Side-chain replacements in a minibinder against a bacterial TPM domain-containing protein

The starting design is a 69-residue minibinder with two strands and two helices, modelled against a bacterial TPM domain-containing protein with its second strand lying along a strand of the target. All structures and changes in binding described here are predictions, and none has been measured.

Target sequence: MANRSSVPRKFFSRDEQQRIVAAIHAAEQRTSGEIRFHVERDVPKGEPSGGDPYLRARELFGRMGMHATGERNGVLVYLAVRARRFAIVGDEELHRRVGDGFWQDVAALMAARFAADDFAGGIEAGIARIGEKLREHFPHRDDDANELSDDISFGDQPTD

Starting design: GEPRWEIYGLDGERARRFYERRLAELRARLAEAEGADREEVERKIRLAEELMQLLDPRLLVVAVEWPER

Predicted structure:
């Protein structure tokens, strides 16, 4: 994390944010699956996750309503930049199709890039891999793309 | 250094048990709490109850910590 702000809205440069949003948009082409990306400084320790990224990522997935489509194929990528923690949440129907090995491969890819300080590249690569599987298993038309679902979600404070 | 990770399959029971324990702890604290501390504990209880209603056991979660360089 050399030379990067730990403030979520400043961790990625404006250009890097645009790259990530574009990667999400591209990954969501021709699929009904939705991908969201959430960035915060630390995993909140106070409530309700108690500093546990597993609990935090599940909380965020629920609050974002990511299973609302009924197809159970949403994906949340979660990043806590100062804590050096990330999580990937995959909904049931996508997981059934791709299996444990896929998630391990994406996690390994992203972790390697993050350890090399290539955070935007790691996010882009992970999202692209997820997008390939979404298009393969949940094909859909692109004619009603909603760019609001592609925005990066930011957590502003370590405690709320 | 090497990344460390944990993979959590389709199992919301870990999350449910965590919040159940947390609620029990908070309720015990509420019985002893006064003033501003009581209001804080009440807020935490409401939040934990809300999140238990949002739990979805059908999510897979991979959680990873990567090393500092």
């Amino acid at each position: 994390m050399a030379n990067r702000s730990s403030v979520p809205r400043k961790f990625f440069s404006r250009d890097e944010q645009q790259r990530i949003v574009a990667a999400i948009h591209a990954a969501e082409q021709r699929t009904s699956g939705e991908i969201r990306f959430h960035v915060e400084r630390d995993v909140p320790k106070g409530e309700p996750s108690g500093g546990d990224p597993y609990l935090r990522a599940r909380e965020l997935f629920g609050r974002m309503g990511m299973h609302a489509t009924g197809e159970r194929n949403g994906v949340l990528v979660y990043l806590a930049v100062r804590a050096r923690r990330f999580a990937i949440v995959g909904d049931e129907e996508l997981h059934r199709r791709v299996g444990d090995g896929f998630w391990q491969d994406v996690a390994a890819l992203m972790a390697a890039r993050f350890a090399a300080d290539d955070f935007a590249g790691g996010i882009e690569a992970g999202i692209a891999r997820i997008g390939e599987k979404l298009r393969e298993h949940f094909p859909h038309r692109d004619d009603d793309a909603n760019e609001l679902s592609d925005d990066i979600s930011f957590g502003d404070q370590p405690t709320d | 250094g090497e990344p460390r990770w944990e993979i959590y399959g389709l199992d919301g029971e870990r999350a449910r048990r965590f919040y159940e324990r947390r609620l029990a702890e908070l309720r015990a604290r509420l019985a002893e709490a006064e003033g501003a501390d009581r209001e804080e504990v009440e807020r935490k209880i409401r939040l934990a109850e809300e999140l238990m209603q949002l739990l979805d056991p059908r999510l897979l979660v991979v959680a990873v910590e990567w090393p500092e360089r």

Binder residues Leu60, Val62 and Val64 make backbone hydrogen bonds with target Gly90, Ile88 and Phe86, respectively. Just beyond this strand, binder Trp66 lies among target residues that include Leu79, Phe86, Phe114 and Phe119. The binder's first strand reaches target Gln104 and Ala108, while its helices cover a partly acidic surface around target Glu47, Asp52 and Tyr54. Each mutant is made from, and compared with, the best design so far, called the incumbent.

Replacing binder Glu68 with tryptophan (Glu68Trp) is predicted to be harmful, and the starting design remains the incumbent. The glutamate sits in the C-terminal loop against target Arg84. The mutant cannot be placed reliably on the target, so there are no new contacts to explain the result.

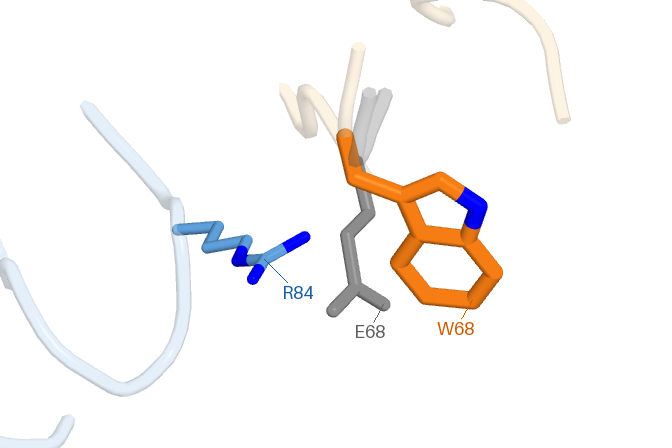
Glu68Trp beside target Arg84, with the old side chain in gray, the new one in orange and the target in blue. Here and below, any dashes link polar atoms that lie close in one sampled model; a bond that most other predictions lack is treated as absent in the text.

The Glu65Pro mutant is expected to be a weaker binder and is set aside. Glu65, at the end of the binder's second strand, forms a salt bridge with target Arg84 and touches Arg85. No dependable bound arrangement emerges with proline. Besides removing the charge, proline restricts the backbone and lacks an amide hydrogen, so it may distort the pairing strand.

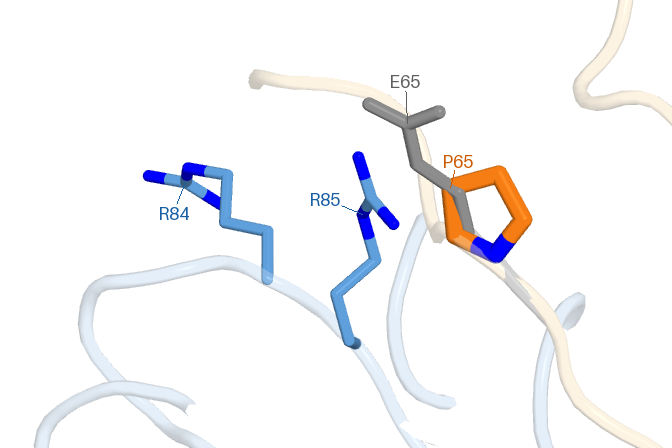
Glu65Pro with target Arg84 and Arg85.

With Val64Gly, the design is predicted to bind far better, and this mutant becomes the incumbent. Valine in the second strand both hydrogen-bonds to the backbone of target Phe86 and rests against that residue; glycine keeps only the hydrogen bond. Binder Trp5, on the first strand, now reaches target Phe86 and Ala107 and hydrogen-bonds to Gln104. Removing the valine side chain probably makes room for the larger indole to settle on the target. That appears to outweigh the loss of binder Val62's contact with target Trp103 and of binder Glu65's salt bridge to target Arg84.

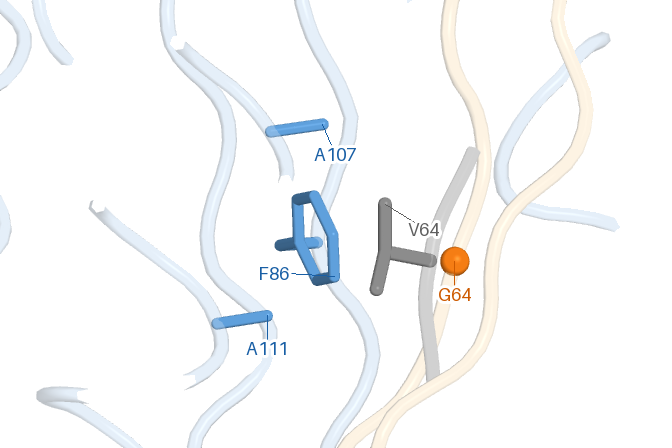
Val64Gly with target Phe86, Ala107 and Ala111.

When Arg58Gln and Trp66Thr are made together, the predicted effect is strongly negative, and neither is kept. In the incumbent, binder loop residue Arg58 forms a salt bridge and a backbone hydrogen bond with target Glu92, although it lies near the like charge of target Arg72. Binder Trp66 fills a largely hydrophobic site lined by target Leu79, Phe86, Phe114, Ala115 and Phe119. The mutant's position on the target is uncertain. Threonine seems too small to fill that site, but the effects of the two replacements cannot be separated.

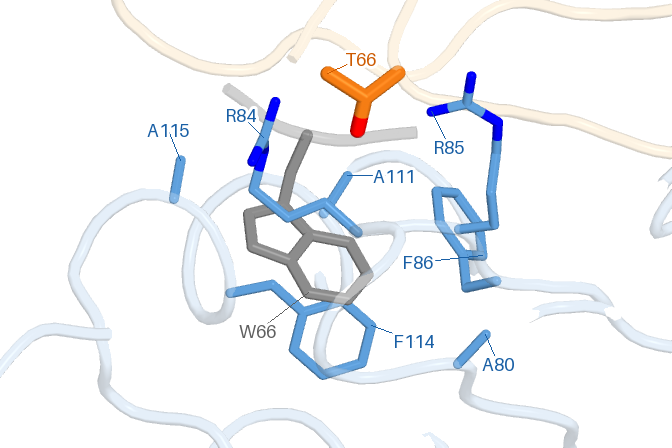
Trp66Thr, with the mutant laid onto the earlier design's pose, among target residues including Arg84, Phe86, Phe114 and Ala115.

Leu60Phe, in the second strand, gives a mutant predicted to bind worse, so leucine stays. Both residues pair with the backbone of target Gly90 and lie against His95 and Trp103, and the ring also reaches target Asp100. Some contacts appear elsewhere, but binder Trp5 loses its packing on target Phe86 and its hydrogen bond to Gln104, and binder Ile7 leaves target Trp103. The rigid ring may be accommodated at the expense of the first strand.

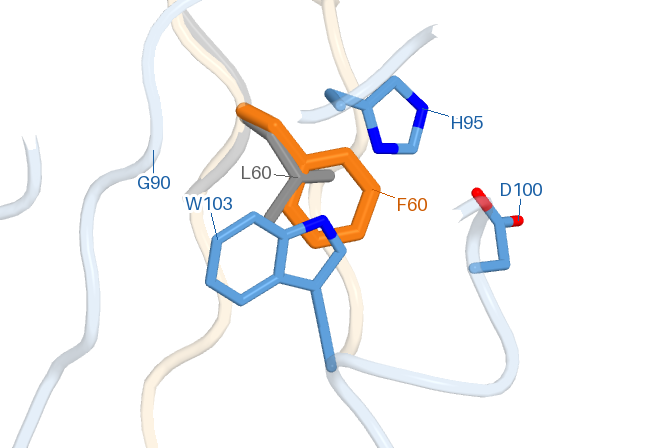
Leu60Phe with target Gly90, His95, Asp100 and Trp103.

Glu68Phe is predicted to be harmless but no improvement, leaving the incumbent unchanged. Phenylalanine lies against target Arg84 as the glutamate does, without the salt bridge that the glutamate makes in this incumbent. The charge pair therefore seems dispensable, or else the ring's contact with the arginine compensates for it.

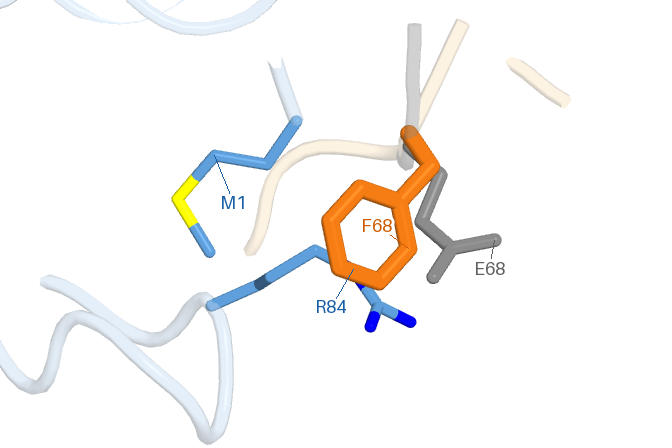
Glu68Phe with target Met1 and Arg84.

For Arg14Val, in the binder's first helix, the predicted effect is negative, and the replacement is dropped. Arginine forms a salt bridge with target Asp52 while resting on Tyr54. Valine preserves the tyrosine contact but is short and uncharged, which points to the missing salt bridge as the likely cost.

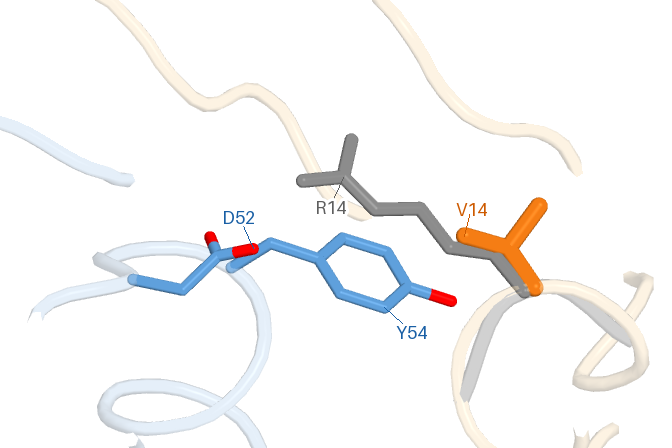
Arg14Val with target Asp52 and Tyr54.

The double mutant Pro3Ala and Leu60Lys is expected to bind about as well as the incumbent and does not displace it. In the binder's N-terminal loop, Pro3 rests on target Ala111, which alanine only grazes. Lys60 retains the backbone bond to target Gly90 and the contacts with His95 and Trp103, and adds a salt bridge to Asp100. Its flexible hydrocarbon stem can apparently stand in for leucine, although a gain at one position could be masking a loss at the other.

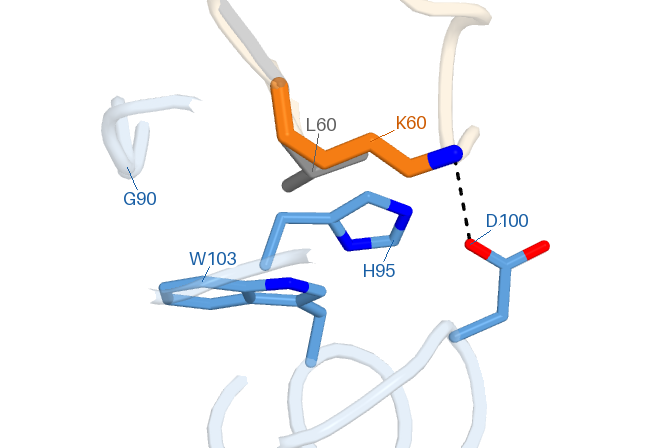
Leu60Lys with target Gly90, His95, Asp100 and Trp103.

Phe18Gly leaves predicted binding essentially unchanged and is not carried forward. The phenylalanine, in the first helix, lies on target Leu55, and glycine hardly reaches it. Meanwhile binder Leu26 gains a contact with target Glu47. Despite its size, the ring seems to contribute little that cannot be made up elsewhere.

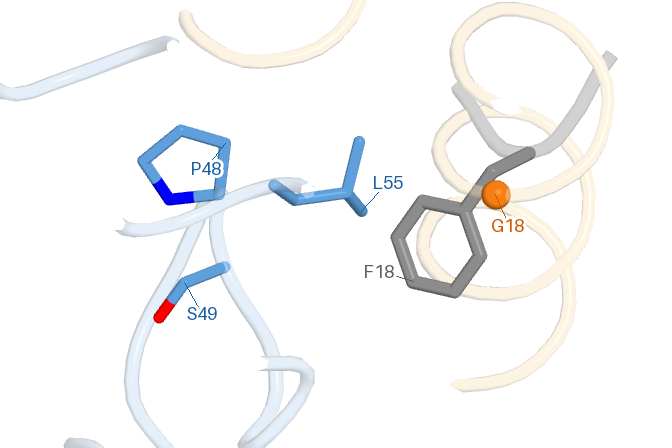
Phe18Gly with target Pro48, Ser49 and Leu55.

Leu51Ala, in the second helix, is predicted to be helpful and joins Gly64 in the incumbent. Leucine touches target Pro48 and Glu59, whereas alanine touches only Pro48. Contacts between binder Leu47 and target Pro48, and between binder Leu59 and target Arg58, also disappear. These losses do not themselves explain the improvement. One possibility is that a bulky nonpolar group fits poorly beside the charged Glu59, and a methyl group relieves the crowding.

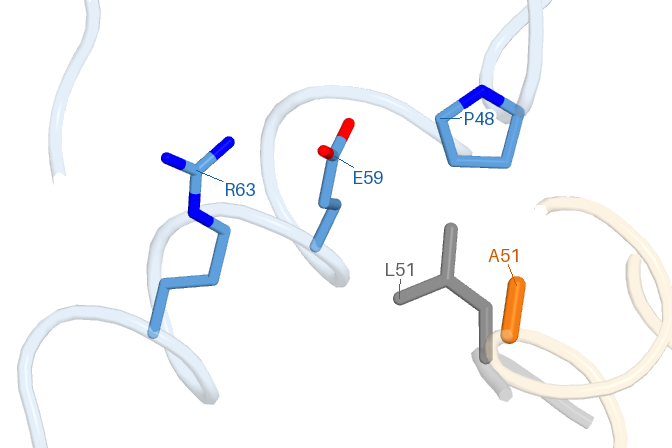
Leu51Ala with target Pro48, Glu59 and Arg63.

The Arg14His mutant is predicted to bind worse, and arginine is retained. Histidine still lies on target Tyr54 and even hydrogen-bonds to Asp52, but this takes the place of the salt bridge. Taken with the valine result, this suggests that the site calls for a long, positively charged side chain, which a shorter and mostly neutral histidine cannot match.

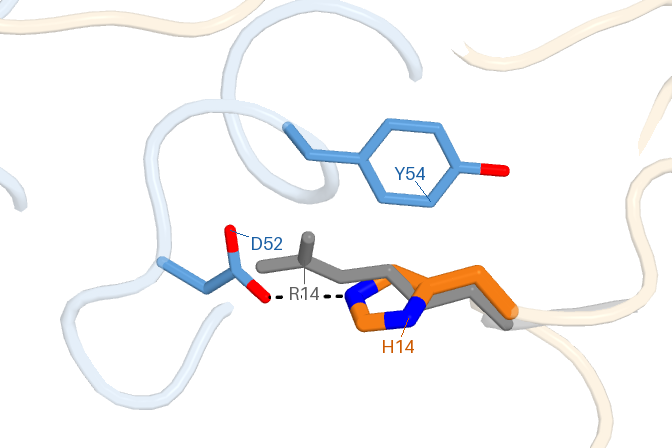
Arg14His with target Asp52 and Tyr54.

Combining Ala48Val with Pro57Leu yields what is expected to be a stronger binder, and both replacements enter the incumbent. Ala48, in the second helix, has no consistent contact with the target, while valine reaches target Glu47. In the following loop, Pro57 only brushes target Arg58; Leu57 hydrogen-bonds to that arginine through its backbone and lies against target His67. Binder Leu54 gains contacts with target Glu59 and Gly62, and binder Leu59 returns to target Arg58. Binder Asp56 gives up its bonds to target Arg58 and Arg72, and the binder's own Arg58 is no longer close to the like-charged Arg72. The helix end and loop appear to settle into a better fit, though neither replacement can be credited alone.

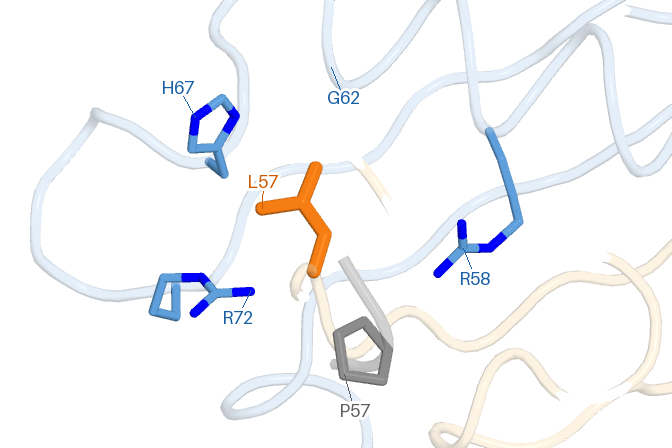
Pro57Leu, with the old binder laid onto the new pose, beside target Arg58, Gly62, His67 and Arg72.

The predicted effect of Leu47Phe is neutral, so the incumbent stands. This second-helix leucine now lies against target Glu47, and phenylalanine does the same. Binder Leu54 adds a backbone hydrogen bond to target Arg58, but the larger ring itself finds no new partner.

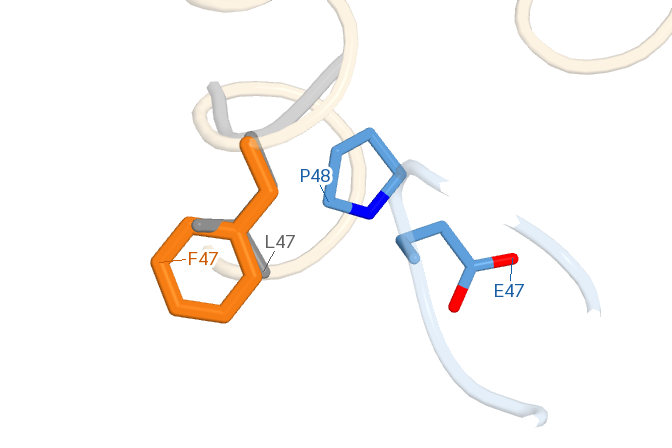
Leu47Phe with target Glu47 and Pro48.

At the same position, Leu47Ala is predicted to be harmless, with no gain to carry forward. Alanine still touches target Glu47, and binder Arg22 picks up packing against that glutamate. Since small, branched and aromatic residues fare alike, side-chain size seems to matter little here.

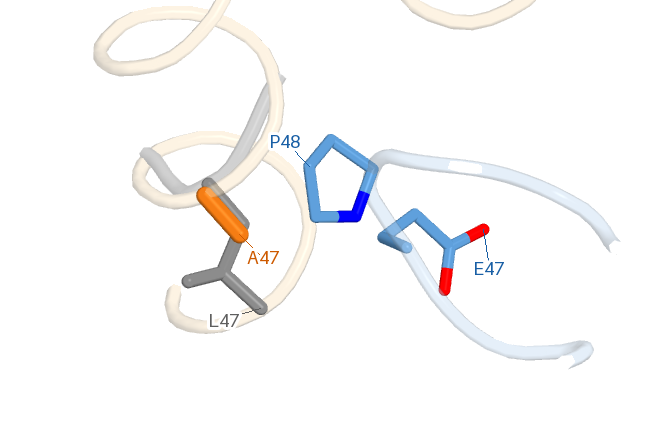
Leu47Ala with target Glu47 and Pro48.

Pro3Val together with Leu10Phe is predicted to be harmful, and the pair is discarded. Val3 keeps the proline's contacts with target Ala111 and Ala115 and adds Phe86. Phe10, in the loop after the first strand, touches target Glu92 and His95 just as leucine does. The binder's tail also changes contacts: Trp66 and Pro67 leave target Ala115 and Arg69 stops packing against target Asp117, while Trp66 gains target Val81 and Arg69 bonds to the Ala115 backbone. This exchange offers no clear cause, and either replacement could be responsible.

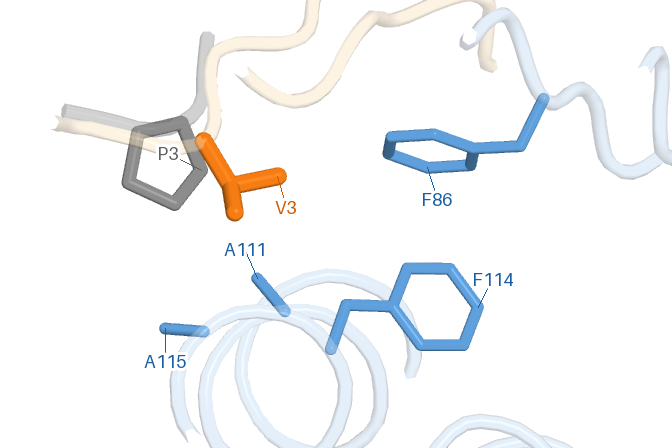
Pro3Val with target Phe86, Ala111, Phe114 and Ala115.

A mutant carrying Val62Ile and Glu68Tyr is predicted to bind neither better nor worse, and it is not adopted. Ile62 maintains the second strand's backbone bond and side-chain contact with target Ile88 and extends to Trp103 and Ala107. Tyr68 lies on target Arg84 as the glutamate does. Binder Pro67 gains a backbone hydrogen bond to Arg84, while binder Trp5 loses its packing on target Gln104. The added contacts bring no evident net benefit.

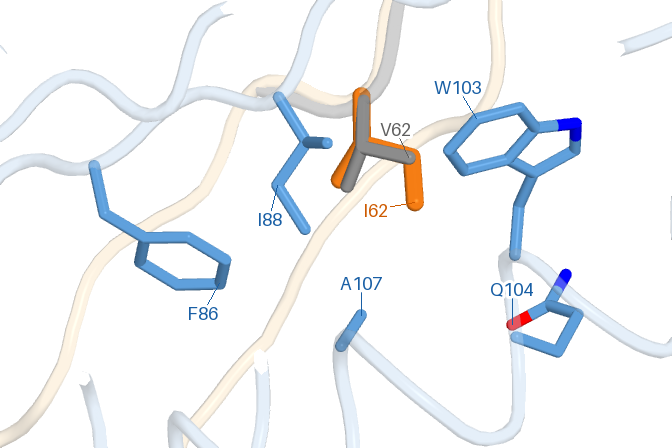
Val62Ile with target Phe86, Ile88, Trp103, Gln104 and Ala107.

The best design of the series carries Ala48Val, Leu51Ala, Pro57Leu and Val64Gly. It is expected to be a far stronger binder than the starting design, and its interface is modelled with confidence.

Final design: GEPRWEIYGLDGERARRFYERRLAELRARLAEAEGADREEVERKIRLVEEAMQLLDLRLLVVAGEWPER

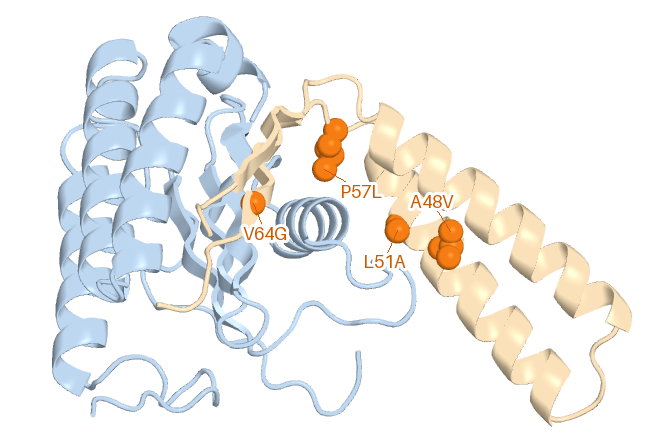
The whole final complex, with the target in pale blue, the binder in pale orange and the side chains that differ from the start as orange spheres.

Against this target, the predictions favor a binder strand that pairs through positions 60, 62 and 64 with target Gly90, Ile88 and Phe86. Glycine is much preferred to valine at 64, apparently because it lets binder Trp5 lie against target Phe86 and the neighboring helix. Leucine suits position 60, where lysine is tolerated alongside Pro3Ala. Flanking the strand, binder Trp66 supplies a large aromatic group to the hydrophobic site and binder Arg58 a positive charge to target Glu92, though their importance is tested only jointly. On the binder's helices, the predictions favor arginine at 14 opposite target Asp52, a small residue at 51, and valine at 48 in combination with leucine at loop position 57.

Binder positions 18 and 47 appear permissive, and 68 accepts phenylalanine, or tyrosine alongside Val62Ile. The predictions argue against tryptophan at 68, proline at strand position 65, phenylalanine at 60, loss of the positive charge at 14, the combination of Val3 with Phe10, and above all the joint loss of Arg58 and Trp66. Extra contact alone is a poor guide here, since both single replacements that improve predicted binding make a side chain smaller.